# Sequence Changes in a Minibinder Against a Clostridium Cell Wall/Surface Repeat Protein

The target is a cell wall/surface repeat protein from Clostridium; the chain used here may be one domain of it.

Target sequence: MSFSNKSSSNRQANENMLINSSHIGNDTIVMVGSFGSILVSRDDGLTWHSKTSGTSNDLNSIAFGNNTFIAVGSSGTILISRDIGKTWRSKTAGTSNDLNSITFGNNIFIAVGSSGTILISRDNGVTWHSKISGTSKNLTGIVLANNNFVAYGSSITVISTNIGRTWHST

Starting minibinder, the first reference: MLPFEPGEPRPVSLVTVDPDGRVYEYDATARLEKIEEDGKIRYRLYITLLEMREVDPKTGKKKRRPVPKPIYAELELEED

Predicted starting complex, target first:
């Protein structure tokens, strides 16, 4: 399958490129951003529809797993779609700290954010539980690398080797 | 209906899901440009990809991939 689009280069602002070759076909693309914005394309980026998020809080990151999109953002915002981006519902994070990044791996969702916040859902986003990160520093990203979850910020890295159960600085 | 005002690029996150379940994640910027043609107002969506990650559909393990050559595509939003 291929994802076909038109392309151009440089600051002349003629065109923006969307994804090619390794994901070709009628992909669903979900974009999230500031002011609670959610845009969905079902035709490989040719047309886009704005979706109601129910919030004006910024959406900082989005992940997909188990047929579920989860977006996270400022002020503890968590939004979930189970219909491939058609409708969105909020979920309680248990914190008003900003959520900066979310990932899916090993059948769990993990979100990280300000003040060392780590949240985990093991039930596909239905409930969220905080974990002790061992730091009060902001966490700006979360990835799965070498079978470990790695949460990081500008001057901090914490790692879980047991699927998010415990976290240790490196 | 506009998701945000036309103007400067702002950060966005994107996820693609293909019919085979393959998933890619992107960090990007997006901006809207207002275009007036033949008495109609239209908006173009410009997306600049900054980082691309391939997601293993079984484990969720991510591998950072080279961003495709910086190619800008002009996209039109459907009018309300």

Every structure here is computed, and every effect on binding is a computational judgement drawn from a structure prediction model's scoring of the interface; nothing is measured.

## 1. Val15Tyr

If the binder is given Val15Tyr, it will likely bind the target much worse. Val15 lies in the binder's first strand, where its backbone hydrogen-bonds with target Val30 and its side chain rests on target Ile62 and Phe69. With Tyr15, the model settles on no reliable placement. The larger ring may be hard to accommodate in this version of the interface. The reference is unchanged.

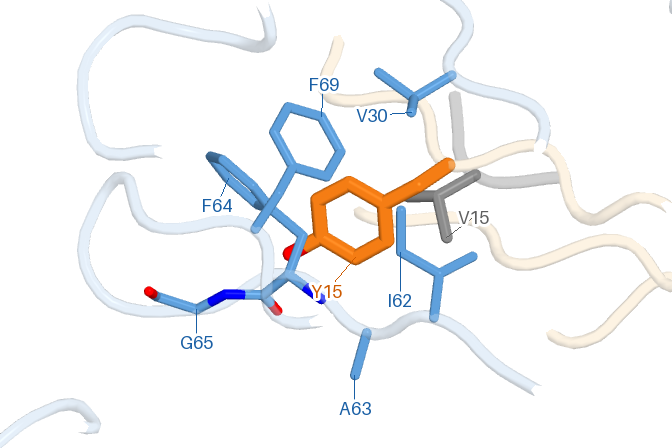
Close-up of Val15Tyr laid onto the earlier design's pose, with the old side chain in gray, the new one in orange and target residues, including Val30, Ile62 and Phe69, in blue. Throughout, dashed lines are the polar contacts of just the one model drawn; a bond that most other predictions lack is treated as absent in the text.

## 2. Leu45Tyr

The Leu45Tyr candidate looks like a much worse predicted binder than the reference. Leu45, in the third strand, sits against target Met31, Leu39 and Trp48. Once tyrosine replaces it, no dependable pose emerges. A bulkier side chain with a polar hydroxyl probably suits this greasy patch less well than leucine. The swap is dropped.

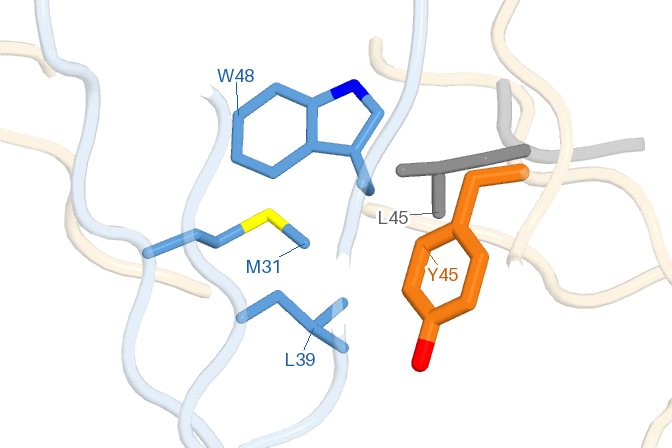
Close-up of Leu45Tyr with target residues Met31, Leu39 and Trp48.

## 3. Val15Phe

Under Val15Phe, predicted binding to the target is much worse. The starting valine pairs through its backbone with target Val30 and covers target Ile62 and Phe69; the phenylalanine version has no trustworthy placement. Phenylalanine is greasy, so lost hydrophobicity is an unlikely cause, and added bulk is the simpler inference. Val15 stays.

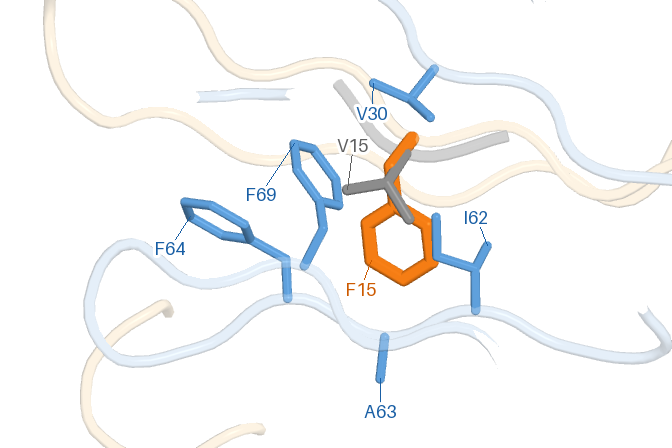
Close-up of Val15Phe with target residues Val30, Ile62, Ala63, Phe64 and Phe69.

## 4. Pro3Ile and Val17Pro

If the binder is given Pro3Ile and Val17Pro together, it will likely bind the target much worse. Pro3, in a loop, rests on target Leu39. Val17, in the first strand, forms a backbone hydrogen bond with target Thr28 and covers target Phe64 and Phe69. Neither set of contacts can be read reliably in the candidate. Proline often disrupts strands, which may contribute, but the pair is not separated. The reference stands.

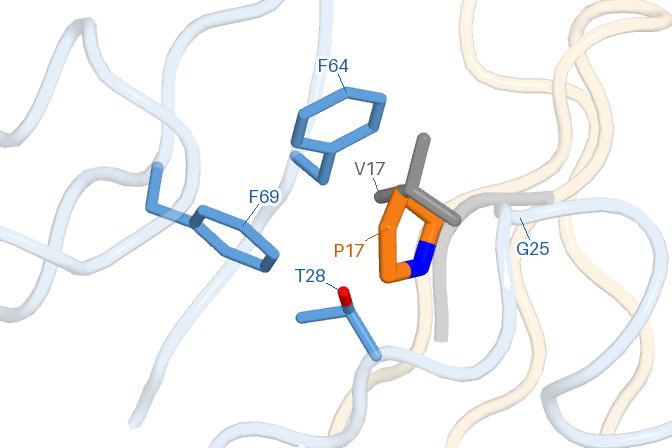
Close-up of Val17Pro with target residues Gly25, Thr28, Phe64 and Phe69.

## 5. Glu74Ala

The Glu74Ala candidate looks like neither a better nor a worse predicted binder than the reference. Glu74, in the fifth strand, has no steady target contact, and Ala74 only grazes target Leu46, Thr47 and Trp48. With little gained or lost, a neutral result is unsurprising. The swap is not carried forward.

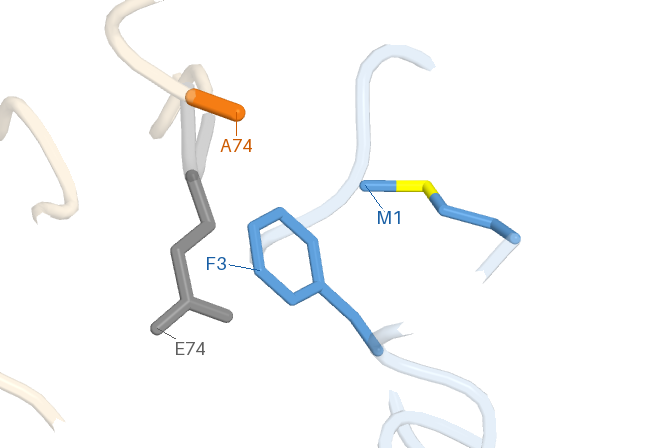
Close-up of Glu74Ala, the old binder laid onto the new pose, with target residues Met1 and Phe3.

## 6. Ser13Leu and Lys62His

Under Ser13Leu and Lys62His, predicted binding to the target is worse. In the first strand, residue 13 keeps its backbone hydrogen bond with target Val32, and the new leucine also covers target Ser61 and Ile62. In the fourth strand, Lys62 loses its hydrogen bond to target Thr103; His62 makes only slight contact there and with target Val143 and Leu144. The backbone bond between binder Thr59 and target Asn106 disappears too. These lost polar links may outweigh the added greasy contact, though the swaps are not tested apart. Neither is kept.

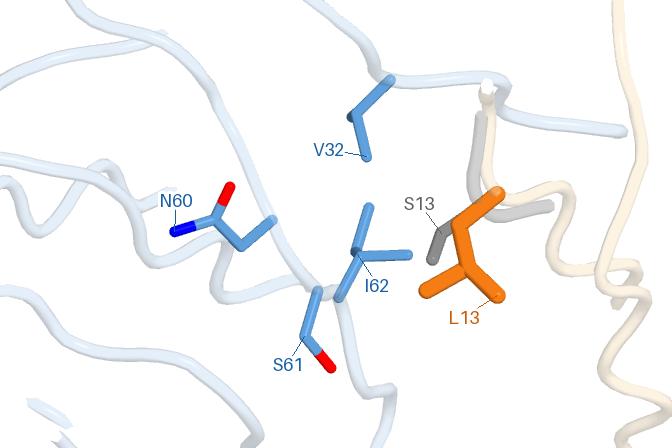
Close-up of Ser13Leu with target residues Val32, Asn60, Ser61 and Ile62.

## 7. Val17Ile and Glu76Ile

If the binder is given Val17Ile and Glu76Ile, it will likely bind the target better. Ile17 keeps valine's backbone bond with target Thr28 and its cover over target Phe64 and Phe69. Near the chain's end, Glu76 only grazes target Thr47 and Trp48, whereas Ile76 packs against target Thr47 and His49 and gains a backbone bond with target Trp48. The pose shifts, and binder Glu74 gains a backbone bond with target Leu46. The extra greasy surface may help, but credit cannot be divided. Both swaps enter the reference.

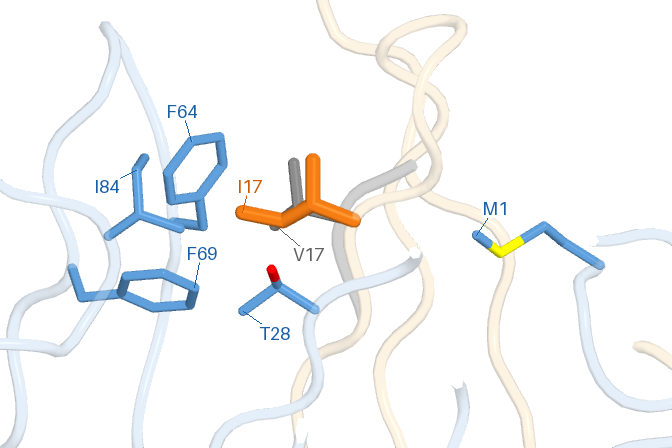
Close-up of Val17Ile with target residues Met1, Thr28, Phe64, Phe69 and Ile84.

## 8. Pro3Gly

The Pro3Gly candidate looks like a much worse predicted binder than the reference. Pro3 sits on target Leu39; Gly3, with no side chain to offer, makes only weak contact with target Ser34, Phe35 and Ser37. The pose shifts, and binder Arg10 loses its hydrogen bond to target Ser34. Binder Leu75 now reaches target Leu39, which evidently does not compensate. Pro3 is retained.

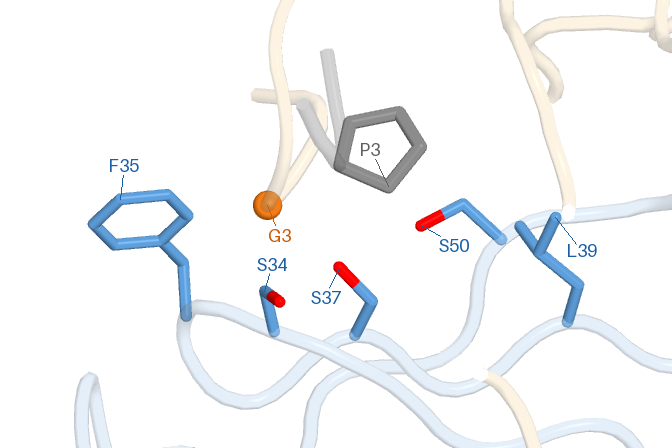
Close-up of Pro3Gly with target residues Ser34, Phe35, Ser37, Leu39 and Ser50.

## 9. Val12Ile and Tyr26Leu

Under Val12Ile and Tyr26Leu, predicted binding to the target is much worse. Val12, in the first strand, covers target Met31; Tyr26, in the second, just touches target Met1. The candidate yields no convincing pose. Both replacements are greasy, and the contacts do not explain so large a loss. The reference is unchanged.

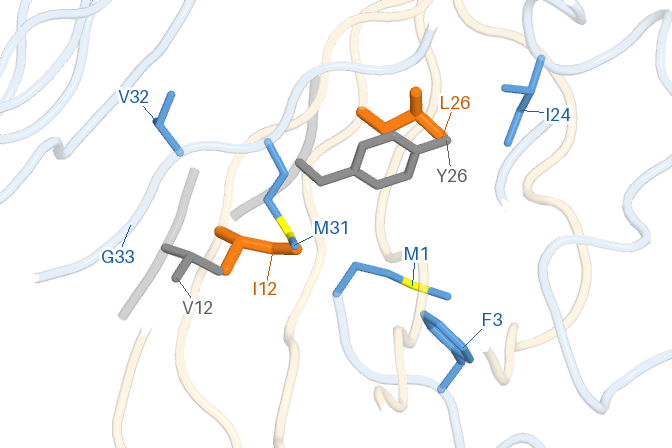
Close-up of Val12Ile and Tyr26Leu with target residues Met1, Phe3, Ile24, Met31, Val32 and Gly33.

## 10. Phe4Arg and Pro68Phe

If the binder is given Phe4Arg and Pro68Phe, it will likely bind the target much worse. Both positions are in loops. Phe4 lightly touches target Ser37 and Leu39, while Pro68 has no steady target contact. The model finds no secure placement for the candidate. Charge at position 4 may suit the site poorly, but the swaps are not separated. Neither is adopted.

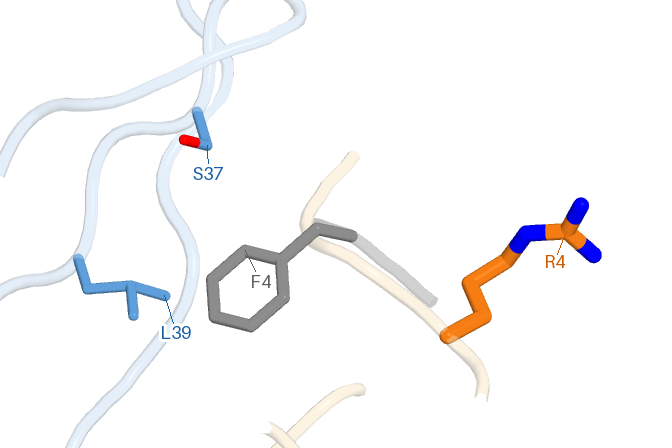
Close-up of Phe4Arg laid onto the earlier design's pose, with target residues Ser37 and Leu39.

## 11. Leu14Phe and Tyr72Asn

The Leu14Phe and Tyr72Asn candidate looks like a much worse predicted binder than the reference. Leu14, in the first strand, covers target Ile29 and Met31; Tyr72, in the fifth, has no steady contact in the current pose. With both changed, the placement becomes unreliable. The rigid ring at position 14 may fit poorly, although the pairing leaves this open. Both swaps are dropped.

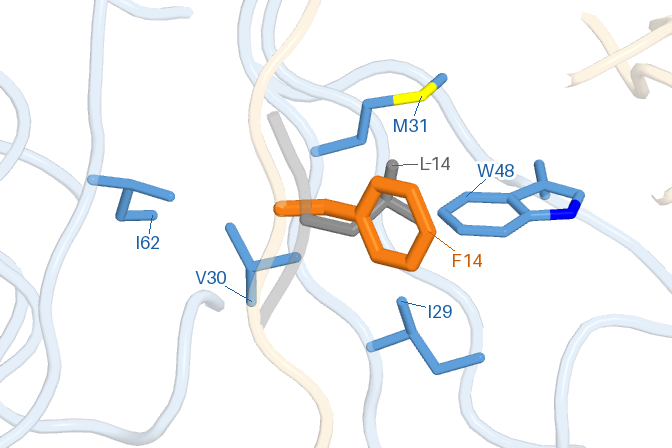
Close-up of Leu14Phe with target residues Ile29, Val30, Met31, Trp48 and Ile62.

## 12. Glu74Arg

Under Glu74Arg, predicted binding to the target is worse. Residue 74 keeps its backbone hydrogen bonds with target Leu46 and Trp48 despite the reversed side-chain charge, and binder Ala30 gains contact with target Met31. Nothing in these contacts accounts for the decline. Glu74 stays.

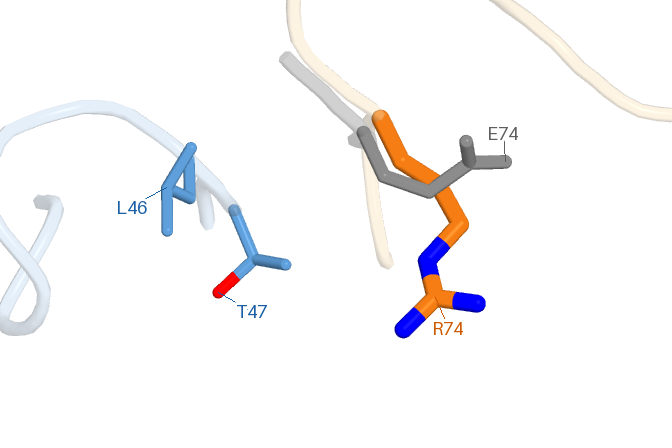
Close-up of Glu74Arg with target residues Leu46 and Thr47.

## 13. Val12Thr and Leu14Phe

If the binder is given Val12Thr and Leu14Phe, it will likely bind the target much worse. Val12 covers target Met31, and Leu14 covers target Ile29 and Met31. The changed strand has no dependable pose. Threonine is more polar than valine and phenylalanine bulkier than leucine; either difference could matter. The reference keeps both original residues.

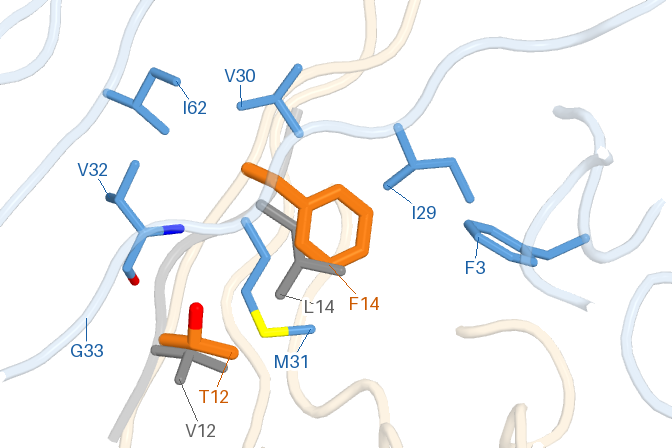
Close-up of Val12Thr and Leu14Phe laid onto the earlier design's pose, with target residues including Ile29, Met31 and Ile62.

## 14. Val15Tyr and Ile17Gln

The Val15Tyr and Ile17Gln candidate looks like a much worse predicted binder than the reference. Val15 covers target Ile62 and Phe69, Ile17 covers target Phe64 and Phe69, and both form backbone bonds, with target Val30 and Thr28 respectively. No firm placement survives the double change. Polar glutamine is an awkward match for phenylalanines, but its share is not isolated. Neither swap is kept.

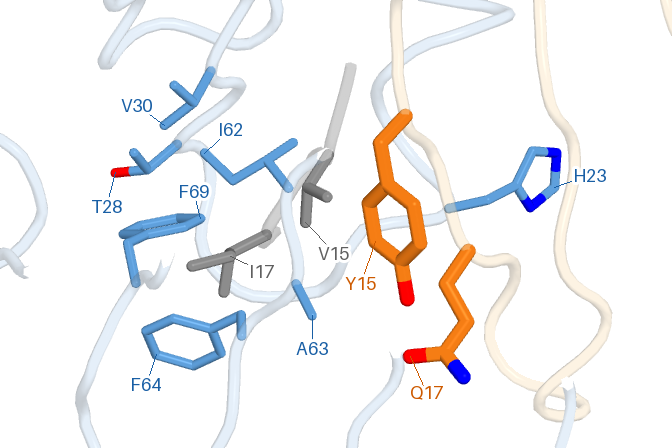
Close-up of Val15Tyr and Ile17Gln with target residues including Thr28, Val30, Ile62, Phe64 and Phe69.

## 15. Ser13Phe

Under Ser13Phe, predicted binding to the target is better. Residue 13 keeps its backbone bond with target Val32, while the new ring packs against target Val32, Asn60 and Ser61, where serine's side chain makes no listed contact. Binder Ile71 also gains contact with target Ile19. The larger greasy surface probably helps. Phe13 joins the reference.

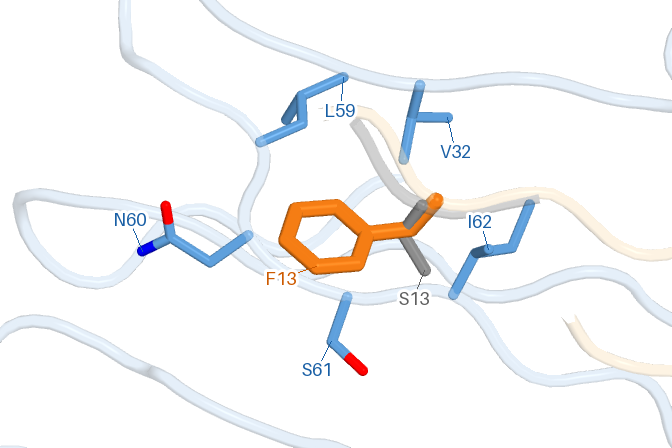
Close-up of Ser13Phe with target residues Val32, Leu59, Asn60, Ser61 and Ile62.

## 16. Leu14Met and Thr16Arg

If the binder is given Leu14Met and Thr16Arg, it will likely bind the target better. Met14 keeps leucine's contacts with target Ile29 and Met31 and adds Trp48. Thr16 touches target Ile29; Arg16 retains that contact and forms a salt bridge with target Asp27. The pose shifts: binder Phe13 exchanges target Val32 and Asn60 for Ile62, Ile17 gains target Thr28 and Ile84, and Val23 leaves target Phe64. Opposite charges plausibly favor Arg16, though the swaps arrive together. Both are carried forward.

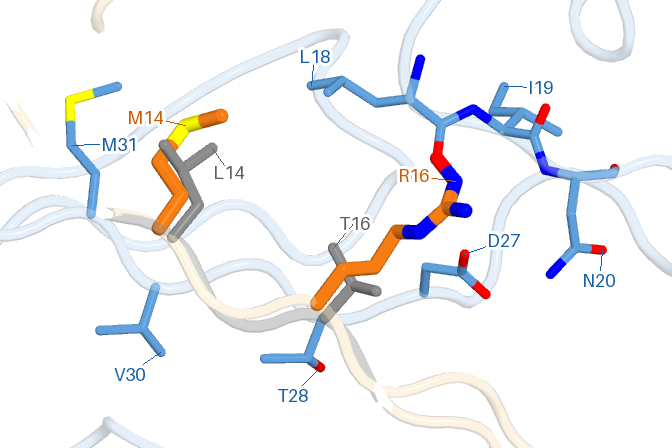
Close-up of Leu14Met and Thr16Arg with target residues including Asp27, Thr28, Val30 and Met31.

## 17. Val15Tyr and Ala73Gly

The Val15Tyr and Ala73Gly candidate looks like a better predicted binder than the reference. Tyr15 keeps the backbone bond with target Val30 and widens its cover to target Ile62, Ala63, Phe64 and Phe69. In the fifth strand, Ala73 packs on target Leu46, while Gly73 merely brushes target Gly45 and Leu46. Binder Pro19 gains target Asp27 and Ile71 gains target Gly45; Met14 loses target Trp48 and Pro68 loses target Met17. The aromatic ring may now find room that earlier references lacked, but the role of Gly73 is unresolved. Both swaps join the reference.

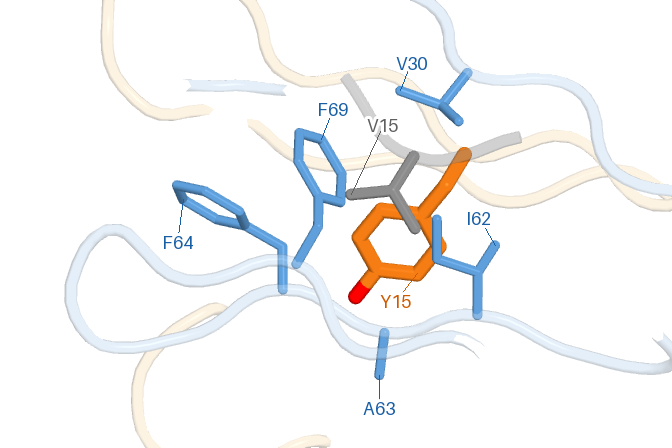
Close-up of Val15Tyr with target residues Val30, Ile62, Ala63, Phe64 and Phe69.

## 18. Ile71Tyr and Gly73Tyr

Under Ile71Tyr and Gly73Tyr, predicted binding to the target is much worse. Ile71 trades target Gly45 for Met17, and Tyr73 packs on target Met17, Gly45, Leu46 and Trp48. The pose shifts: binder Glu78 gains a salt bridge with target Lys51, but Lys61 leaves target Leu144 and Glu74 loses its backbone bond with target Leu46. Two bulky rings may force this rearrangement; more contacts do not rescue the prediction. Neither swap is kept.

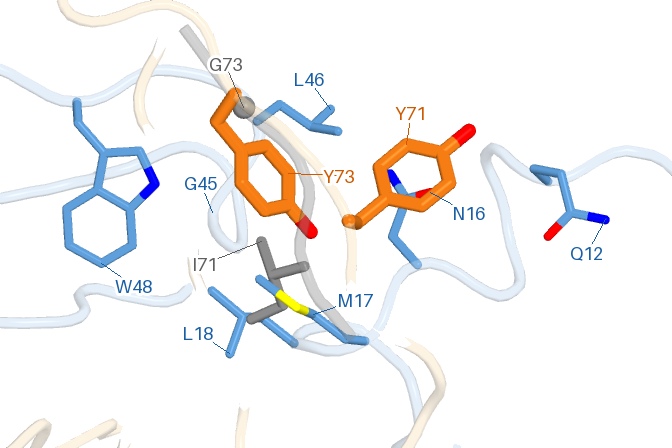
Close-up of Ile71Tyr and Gly73Tyr with target residues including Met17, Gly45, Leu46 and Trp48.

## Final Design

The best design is the reference from candidate 17, predicted to bind far better than the start. It carries Ser13Phe, Leu14Met, Val15Tyr, Thr16Arg, Val17Ile, Ala73Gly and Glu76Ile.

Final sequence: MLPFEPGEPRPVFMYRIDPDGRVYEYDATARLEKIEEDGKIRYRLYITLLEMREVDPKTGKKKRRPVPKPIYGELILEED

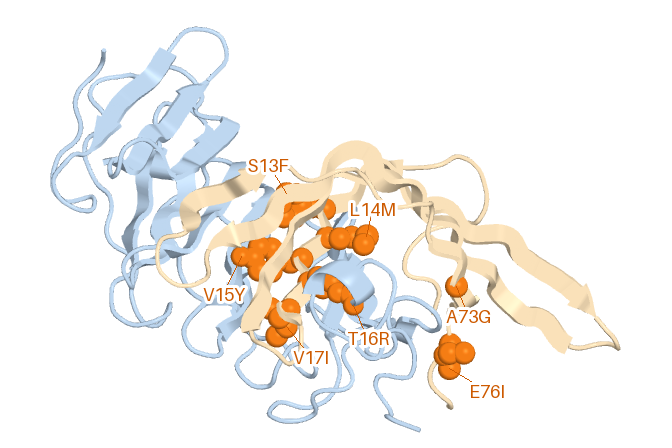
The whole final complex, with the target in pale blue, the binder in pale orange and the side chains that differ from the start as orange spheres.

## What This Target Wants from a Binder

The predictions favor a first strand that pairs with the target's backbone from Thr28 to Val32 and presents mostly greasy side chains. Phenylalanine at 13 is the clearest gain, since it is tested alone. Methionine at 14 and isoleucine at 17 appear only in successful pairs, while phenylalanine at 14 and proline or glutamine at 17 appear only in failed ones. Val12 is best left alone, as both pairs that change it fare much worse.

Position 15 depends on context: tyrosine fails on the early reference, yet succeeds later beside Gly73. At 16, arginine suits the acidic patch of target Asp27 and Asp44, with its credit shared with Met14.

Elsewhere, Pro3 and Leu45 should keep their compact, greasy contacts; glycine at 3 and tyrosine at 45 each do much worse alone. Isoleucine at 76 is favored, again within a pair. Position 74 mainly contributes backbone bonds in the later designs: alanine is neutral early on, and arginine is worse later. What to avoid is paired bulk at 71 and 73, and any assumption that more contacts mean stronger predicted binding.